Mutating an antibody Fv against an XRE family transcriptional regulator

The target is an XRE family transcriptional regulator from Bacillota, possibly a single domain of it: MKGTLETIRIAKGYSQSEMARKLEIPTSTYYVYETGKRKVPMDIAEKVSKILGEDINDIFLPATFTVSKTKTNHTA

The starting Fv, with its heavy and light chains each numbered sequentially, is: VH: DVQLQESGPSLVKPSQTLSLTCSVTGDSITNSGWSWIRKFPGNRLEYMGYVRTDGSINYNPSLKSRISITRDTSKNQYYLDLNSVTTEDTATYYCANQSRGYWGQGTLVTVSA VL: DIVLTQSPATLSVTPGNSVSLSCRASQSVDLVLHWYQQKSHESPRLLIKYAAMRMSGIPSRFSGSGSGTDFTLSINSVETEDFGMYFCQQVYKGKQTFGGGTKLEIK

Predicted structure:
Amino acid sequence: MKGTLETIRIAKGYSQSEMARKLEIPTSTYYVYETGKRKVPMDIAEKVSKILGEDINDIFLPATFTVSKTKTNHTA
Amino acid sequence: DVQLQESGPSLVKPSQTLSLTCSVTGDSITNSGWSWIRKFPGNRLEYMGYVRTDGSINYNPSLKSRISITRDTSKNQYYLDLNSVTTEDTATYYCANQSRGYWGQGTLVTVSA
Amino acid sequence: DIVLTQSPATLSVTPGNSVSLSCRASQSVDLVLHWYQQKSHESPRLLIKYAAMRMSGIPSRFSGSGSGTDFTLSINSVETEDFGMYFCQQVYKGKQTFGGGTKLEIK
Repeated sequence: MKGTLETIRIAKGYSQSEMARKLEIPTSTYYVYETGKRKVPMDIAEKVSKILGEDINDIFLPATFTVSKTKTNHTA
Repeated sequence: DVQLQESGPSLVKPSQTLSLTCSVTGDSITNSGWSWIRKFPGNRLEYMGYVRTDGSINYNPSLKSRISITRDTSKNQYYLDLNSVTTEDTATYYCANQSRGYWGQGTLVTVSA
Repeated sequence: DIVLTQSPATLSVTPGNSVSLSCRASQSVDLVLHWYQQKSHESPRLLIKYAAMRMSGIPSRFSGSGSGTDFTLSINSVETEDFGMYFCQQVYKGKQTFGGGTKLEIK
């Protein structure tokens, strides 16, 4: 069963390589995010929501995706 | 909440260009994708095209030779141009944010000599 | 050119009874199938997206199921406000088509 992110990407007509390019990451990195093999950083999740025009919770509600807090407000 | 309003002529002559405007309030059009959909007499709905958040377009292939969708982010509006219309293009035209379920009220456009 | 076939074309029901509306795709659309209600002189109202994801504000008596080619919209205990047209829509790989609709009417 495809994950929610893959389903929405396909519905919007984006290829994985188009998503990766817009996110400025390698396509292989996008692939592991989309398949849930790697946790999605919060900054990437926010960009995905903007690119797809969907609520971040509609995209990432399933437990296969989590957001890392350590990348958003870290200062020494 | 988000509201959409179609505007434009209600009567267009054959061979002319049908031009419609969708005015959006309650959100920036850069935050979502936006569609044009029409309903023919007899209750048949047809997707026409969709503008993505980055401004790129997806068109219904059956219309691709004569359709253009554009947007103006400063006015928070997006537009439909349908060239070379015939009476078969008579329909109610809707603008919509399909993923959120927001639709305009629809505007009936009649193509008649 | 994915064709969506909705059946039945017309469904007569007494309020309080439950119904199921069918949408069949000519080829797989995965889960990318949405359901709309449209009453006379109104805009379409999105009920269910991605086969089973009920929209906020839609009563729980509406539910969706299915994947691939066979999809069902279920309405438990139909209310008088539910009468009208119901359309399915597929958006698989960016190509969008609508079904021909099912008219739900009082019997």

All structures here are predicted, and every binding outcome is computed from their interfaces rather than measured.

If round 1 changes light D to R at position 30 and light V to A at position 32, predicted binding is likely to be far better. The starting Fv has no reliable placement, whereas now light R30 forms a salt bridge with target E6 and light A32 grazes target T7. Removing an acid near a glutamate and trimming a side chain beside a helix could each help. This pair is carried forward as the reference, the best design so far.

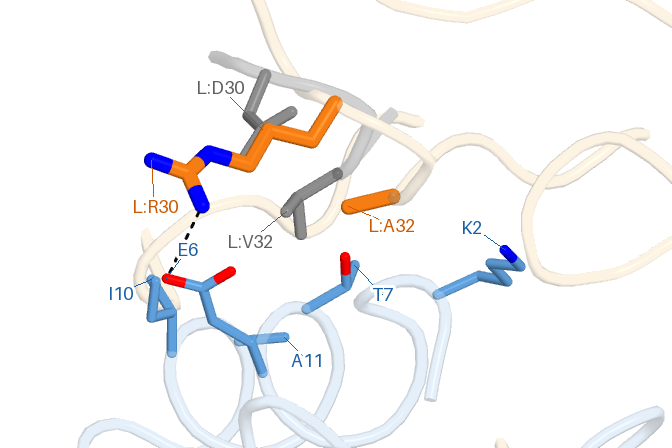
Light D to R at position 30 and V to A at position 32 near target E6, T7 and I10, with old side chains gray, new ones orange and target residues blue. These views use one predicted model apiece and draw its polar contacts as dashes; the text follows the consensus of the predictions, so the two can differ.

Round 2 changes heavy S to I at position 56, and per the model, binding moves upward from the reference. The serine in CDR-H2 has no consistent contact, and the isoleucine only brushes target E18, but the Fv resettles. Heavy R52 gains a hydrogen bond to the target G13 backbone and a salt bridge with target E18, while nearing the like charge of target K22. Hydrogen bonds are lost from heavy T30 and N31 to target K50, and from heavy Y50 to the target K12 backbone. The benefit seems indirect, and the mutation is kept.

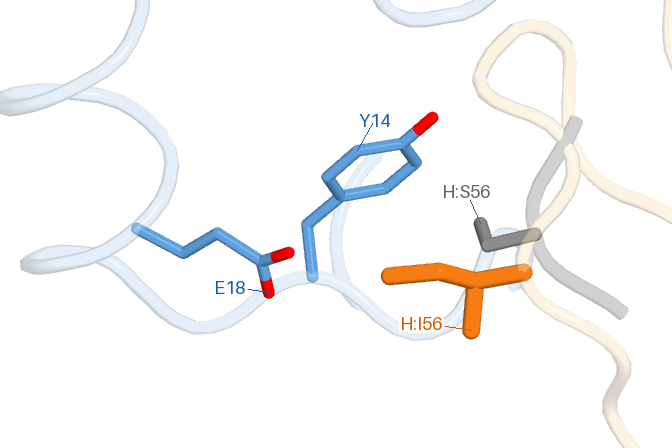
Heavy S to I at position 56, with target Y14 and E18.

With heavy Y to S at position 50 and light K to N at position 49, the round 3 variant is predicted to bind far less strongly than the reference. Heavy Y50 rests against target K12, and the framework residue light K49 forms salt bridges with target E54 and D58. The variant cannot be placed reliably, plausibly because serine lacks the ring's surface and asparagine the lysine's charge. Both mutations are dropped.

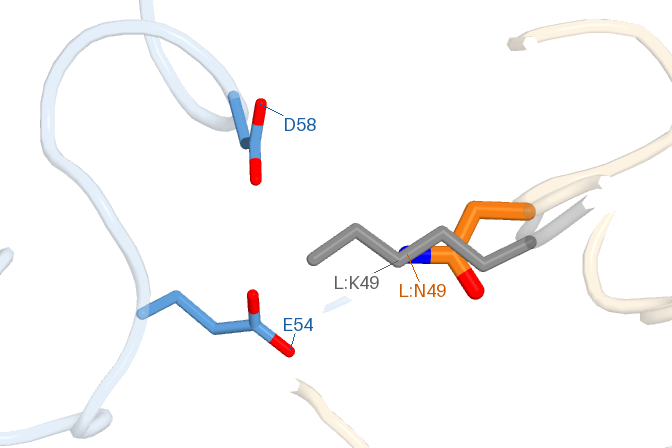
Light K to N at position 49, laid onto the earlier design's pose, with target E54 and D58.

The round 4 mutant, with light Y to N at position 50, V to T at position 91 and Y to H at position 92, should by prediction bind far less avidly than the reference. The original residues lie along a target helix, light Y50 against target T7 and I8, light V91 against target A11, and light Y92 against target I10. In the altered pose, light N50 and T91 keep only glancing contacts and light H92 has no consistent one. These more polar residues probably cover the helix poorly, and the reference stands.

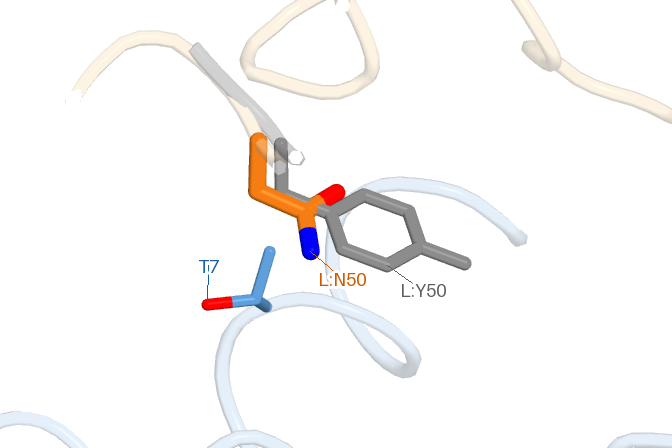
Light Y to N at position 50 beside target T7, with the old binder laid onto the new pose.

If round 5 changes heavy R to Q at position 52 and light Y to H at position 50, modelled binding is likely to be far poorer. Heavy R52 bonds to the target G13 backbone, lies against target Y14 and pairs with target E18, a salt bridge that neutral glutamine cannot make. Histidine also offers target T7 and I8 a smaller ring. No dependable placement remains, either mutation could be responsible, and neither is kept.

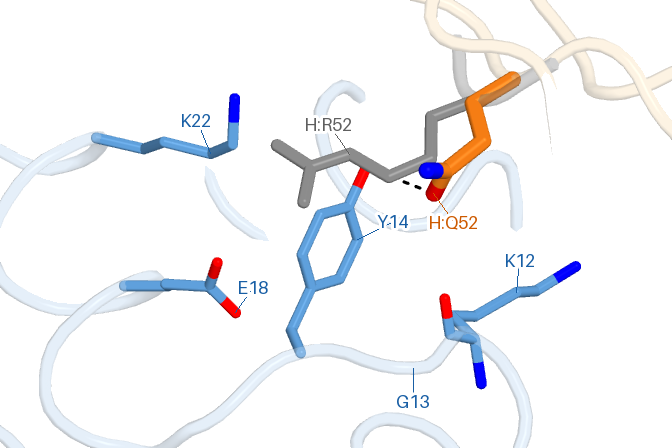
Heavy R to Q at position 52, with target G13, Y14, E18 and K22.

Round 6 changes heavy D to P at position 54, and computed binding falls far below the reference. The aspartate forms a salt bridge with target K22, despite lying near the like charge of target E18. With proline, the model finds no convincing complex. This single mutation suggests that the charge pair matters, although proline may also distort CDR-H2. The aspartate stays.

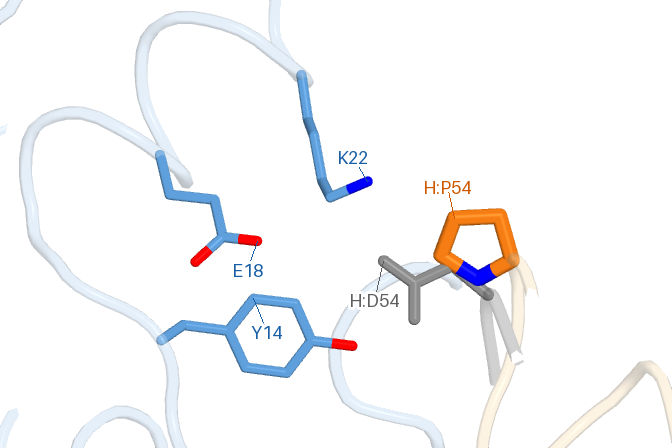
Heavy D to P at position 54, laid onto the earlier design's pose, with target Y14, E18 and K22.

In round 7, the variant with heavy R to K at position 52 and I to A at position 57 seems, in the model, to bind far less strongly than the reference. The Fv moves, and heavy K52 merely skims target K12, G13 and Y14, without the arginine's hydrogen bond or salt bridge. Positive charge alone appears insufficient, perhaps because arginine's broad, flat tip can serve several partners at once. Heavy position 57 has no consistent contact in either form, though an indirect effect remains possible. Both mutations are discarded.

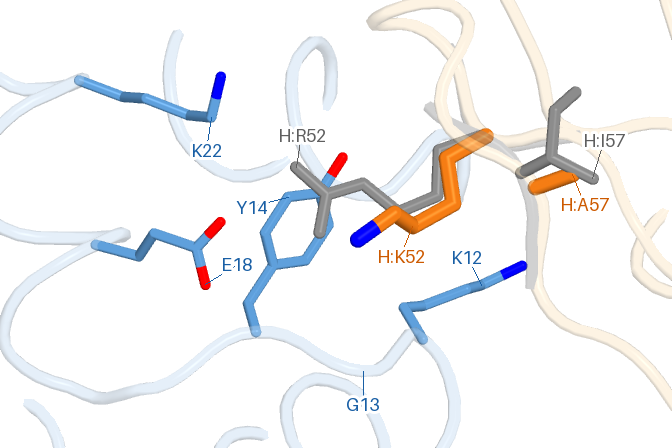
Heavy R to K at position 52 and I to A at position 57, with target K12, G13, Y14 and E18.

The round 8 mutant, with heavy N to L at position 58, light R to M at position 30 and light Y to N at position 92, is expected to bind more avidly than the reference. Light M30 trades the salt bridge with target E6 for close contact with target E6, T7 and I10, a surface that could suit a flexible, nonpolar chain. Light N92 keeps only a faint touch on target I10, and heavy L58 brushes target K12 and G13 as the asparagine does. No single mutation can be credited, and all three enter the reference.

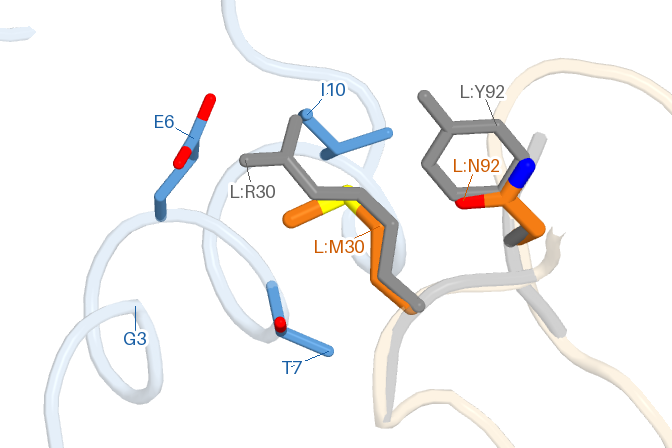
Light R to M at position 30 and Y to N at position 92 near target E6, T7 and I10, with the old binder laid onto the new pose.

If round 9 changes heavy L to E at position 58, light Y to R at position 50 and light V to L at position 91, predicted binding is likely to be far poorer. Light Y50 by now also hydrogen-bonds to target E54. The arginine loses that bond and target T7, keeping target I8 and reaching the target D58 backbone. Light L91 only grazes target I10 and A11, and heavy E58 only target G13. As the Fv shifts, heavy R100 gains a bond to the target G53 backbone, but heavy T53 loses its bonds to target Y14 and I51, and light L31 leaves target T7. The new bonds apparently fail to compensate, and the reference is unchanged.

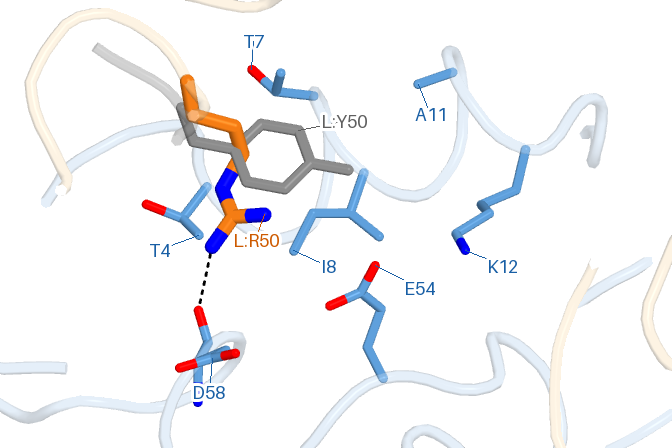
Light Y to R at position 50, with target T7, I8, E54 and D58.

Round 10 changes light A to Q at position 32, and per the model, binding moves sharply downward from the reference. Where alanine hardly reaches target T7, glutamine bonds to its backbone and presses against target T7, I10 and A11. Yet light M30 and L31 lose target T7, and heavy Y50 loses target K12. The larger side chain probably props the surfaces apart, gaining contacts at the expense of others. Alanine is retained.

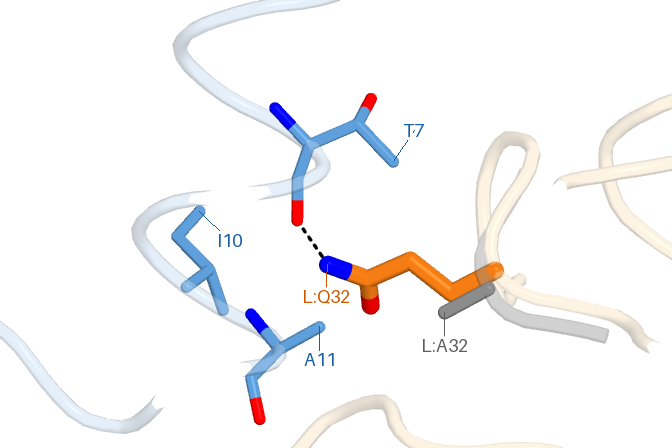
Light A to Q at position 32, with target T7, I10 and A11.

With heavy D to R at position 54 and light Y to T at position 50, the round 11 variant appears in the model to bind far less strongly than the reference. It has no trustworthy placement. Arginine replaces the acidic partner of target K22 with a like charge, and threonine is presumably too short to span target T7, I8 and E54 as tyrosine does. Neither mutation is adopted.

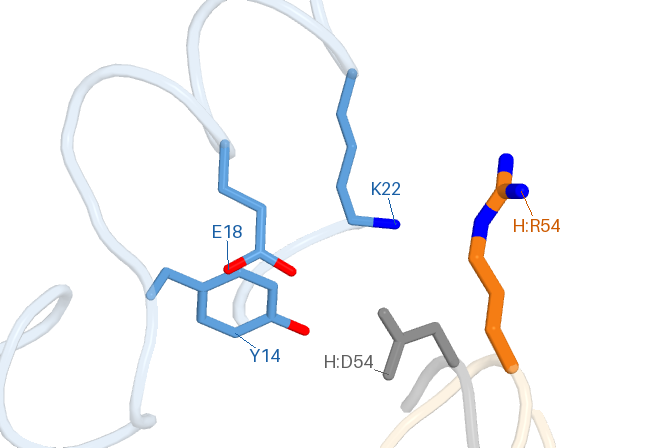
Heavy D to R at position 54, laid onto the earlier design's pose, with target Y14, E18 and K22.

The round 12 mutant, with light M to R at position 30 and Q to H at position 96, is predicted to bind about as avidly as the reference. Arginine touches target E6, T7 and I10 more lightly than methionine, without recovering its earlier salt bridge. Histidine grazes target A11, where glutamine has no consistent contact. Light position 30 seems to accept either long side chain, unless the two mutations offset each other. The reference stands.

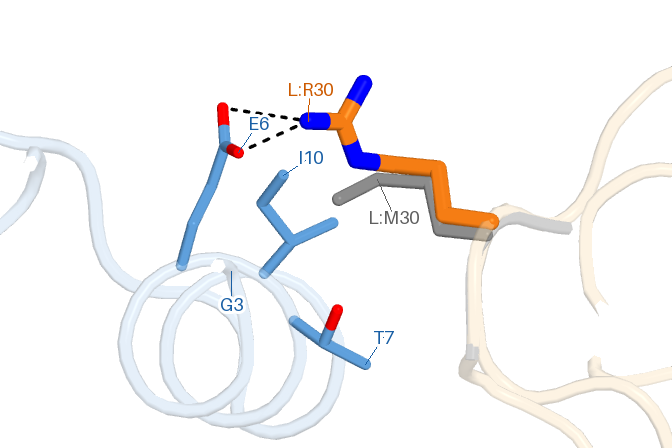
Light M to R at position 30, with target E6, T7 and I10.

If round 13 changes light A to V at position 52, modelled binding is likely to be comparable. Alanine in CDR-L2 sits against target T64 and F65, whereas valine, in a somewhat different pose, meets target M1. Exchanging one small contact patch for another may explain the tie, and alanine stays.

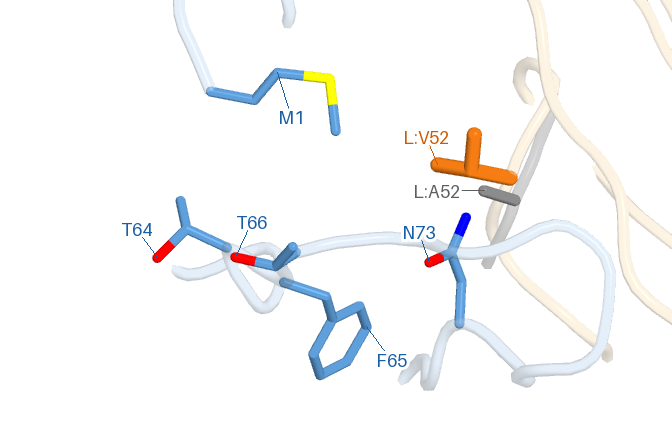
Light A to V at position 52, with target M1, T64 and F65.

Round 14 changes heavy R to V at position 52, heavy S to E at position 99 and light M to Y at position 53, and computed binding drops far below the reference. Valine cannot reproduce the polar contacts of heavy R52. Heavy S99 in CDR-H3 hydrogen-bonds to target K12 and E54, so glutamate there may be repelled by the latter. Light M53 fits against target D58 and A63, where a rigid ring could be awkward. With no reliable complex, the causes cannot be separated, and all three are dropped.

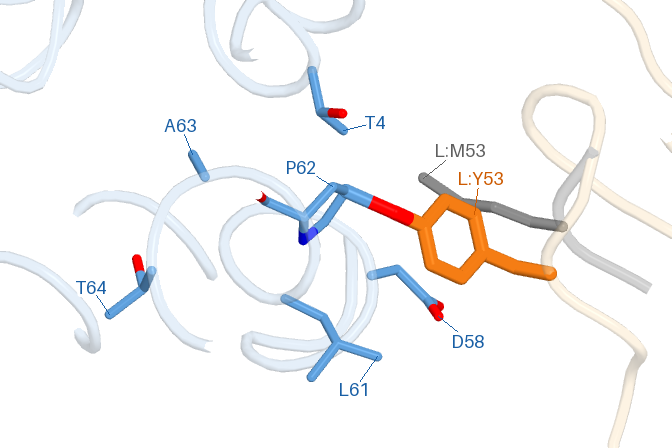
Light M to Y at position 53, with target D58 and A63.

In round 15, the variant with heavy S to Q at position 32, heavy D to H at position 54 and light Y to M at position 50 is predicted to bind far less strongly than the reference. Heavy S32 only skims target G53, but histidine removes the charge that pairs with target K22, and methionine lacks the hydroxyl that bonds to target E54. Any of the three may contribute to the loss of a credible placement, and none is kept.

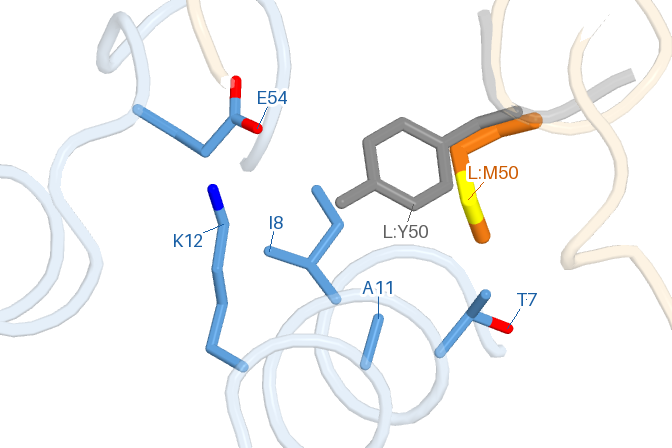
Light Y to M at position 50, laid onto the earlier design's pose, with target T7, I8 and E54.

The best design overall is that of round 8, which is predicted to bind far better than the start, with moderate confidence in its interface. It carries heavy I56 and L58 and light M30, A32 and N92: VH: DVQLQESGPSLVKPSQTLSLTCSVTGDSITNSGWSWIRKFPGNRLEYMGYVRTDGIILYNPSLKSRISITRDTSKNQYYLDLNSVTTEDTATYYCANQSRGYWGQGTLVTVSA VL: DIVLTQSPATLSVTPGNSVSLSCRASQSVMLALHWYQQKSHESPRLLIKYAAMRMSGIPSRFSGSGSGTDFTLSINSVETEDFGMYFCQQVNKGKQTFGGGTKLEIK

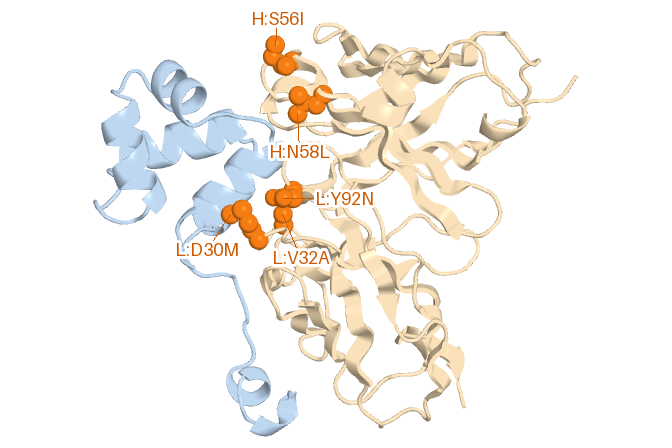
The whole final complex, with the target pale blue, the binder pale orange and side chains that differ from the start as orange spheres.

Against this target, the predictions favor close coverage of the helix running through target E6 to K12. Light M30, L31, V91 and K93 and heavy Y50 lie along it, with a long side chain, methionine or arginine, at light position 30 and a small one at light position 32. Light Y50 supplies both a ring for target T7 and I8 and a hydroxyl for target E54. Every variant replacing it fares far worse in the model, though always alongside other mutations.

Around that helix, the predictions favor matched polar groups: arginine at heavy position 52 for target G13, Y14 and E18, aspartate at heavy position 54 for target K22, and lysine at light position 49 for target E54 and D58. The small hydroxyl residues heavy T53 and S99 add hydrogen bonds, and light M53 covers target D58 and A63. Heavy I56 appears to help indirectly, while light position 52 accepts alanine or valine. The changes to avoid, on these predictions, are glutamine-sized bulk at light position 32, proline at heavy position 54, and combinations that strip away the interface's charge pairs or either chain's Y50.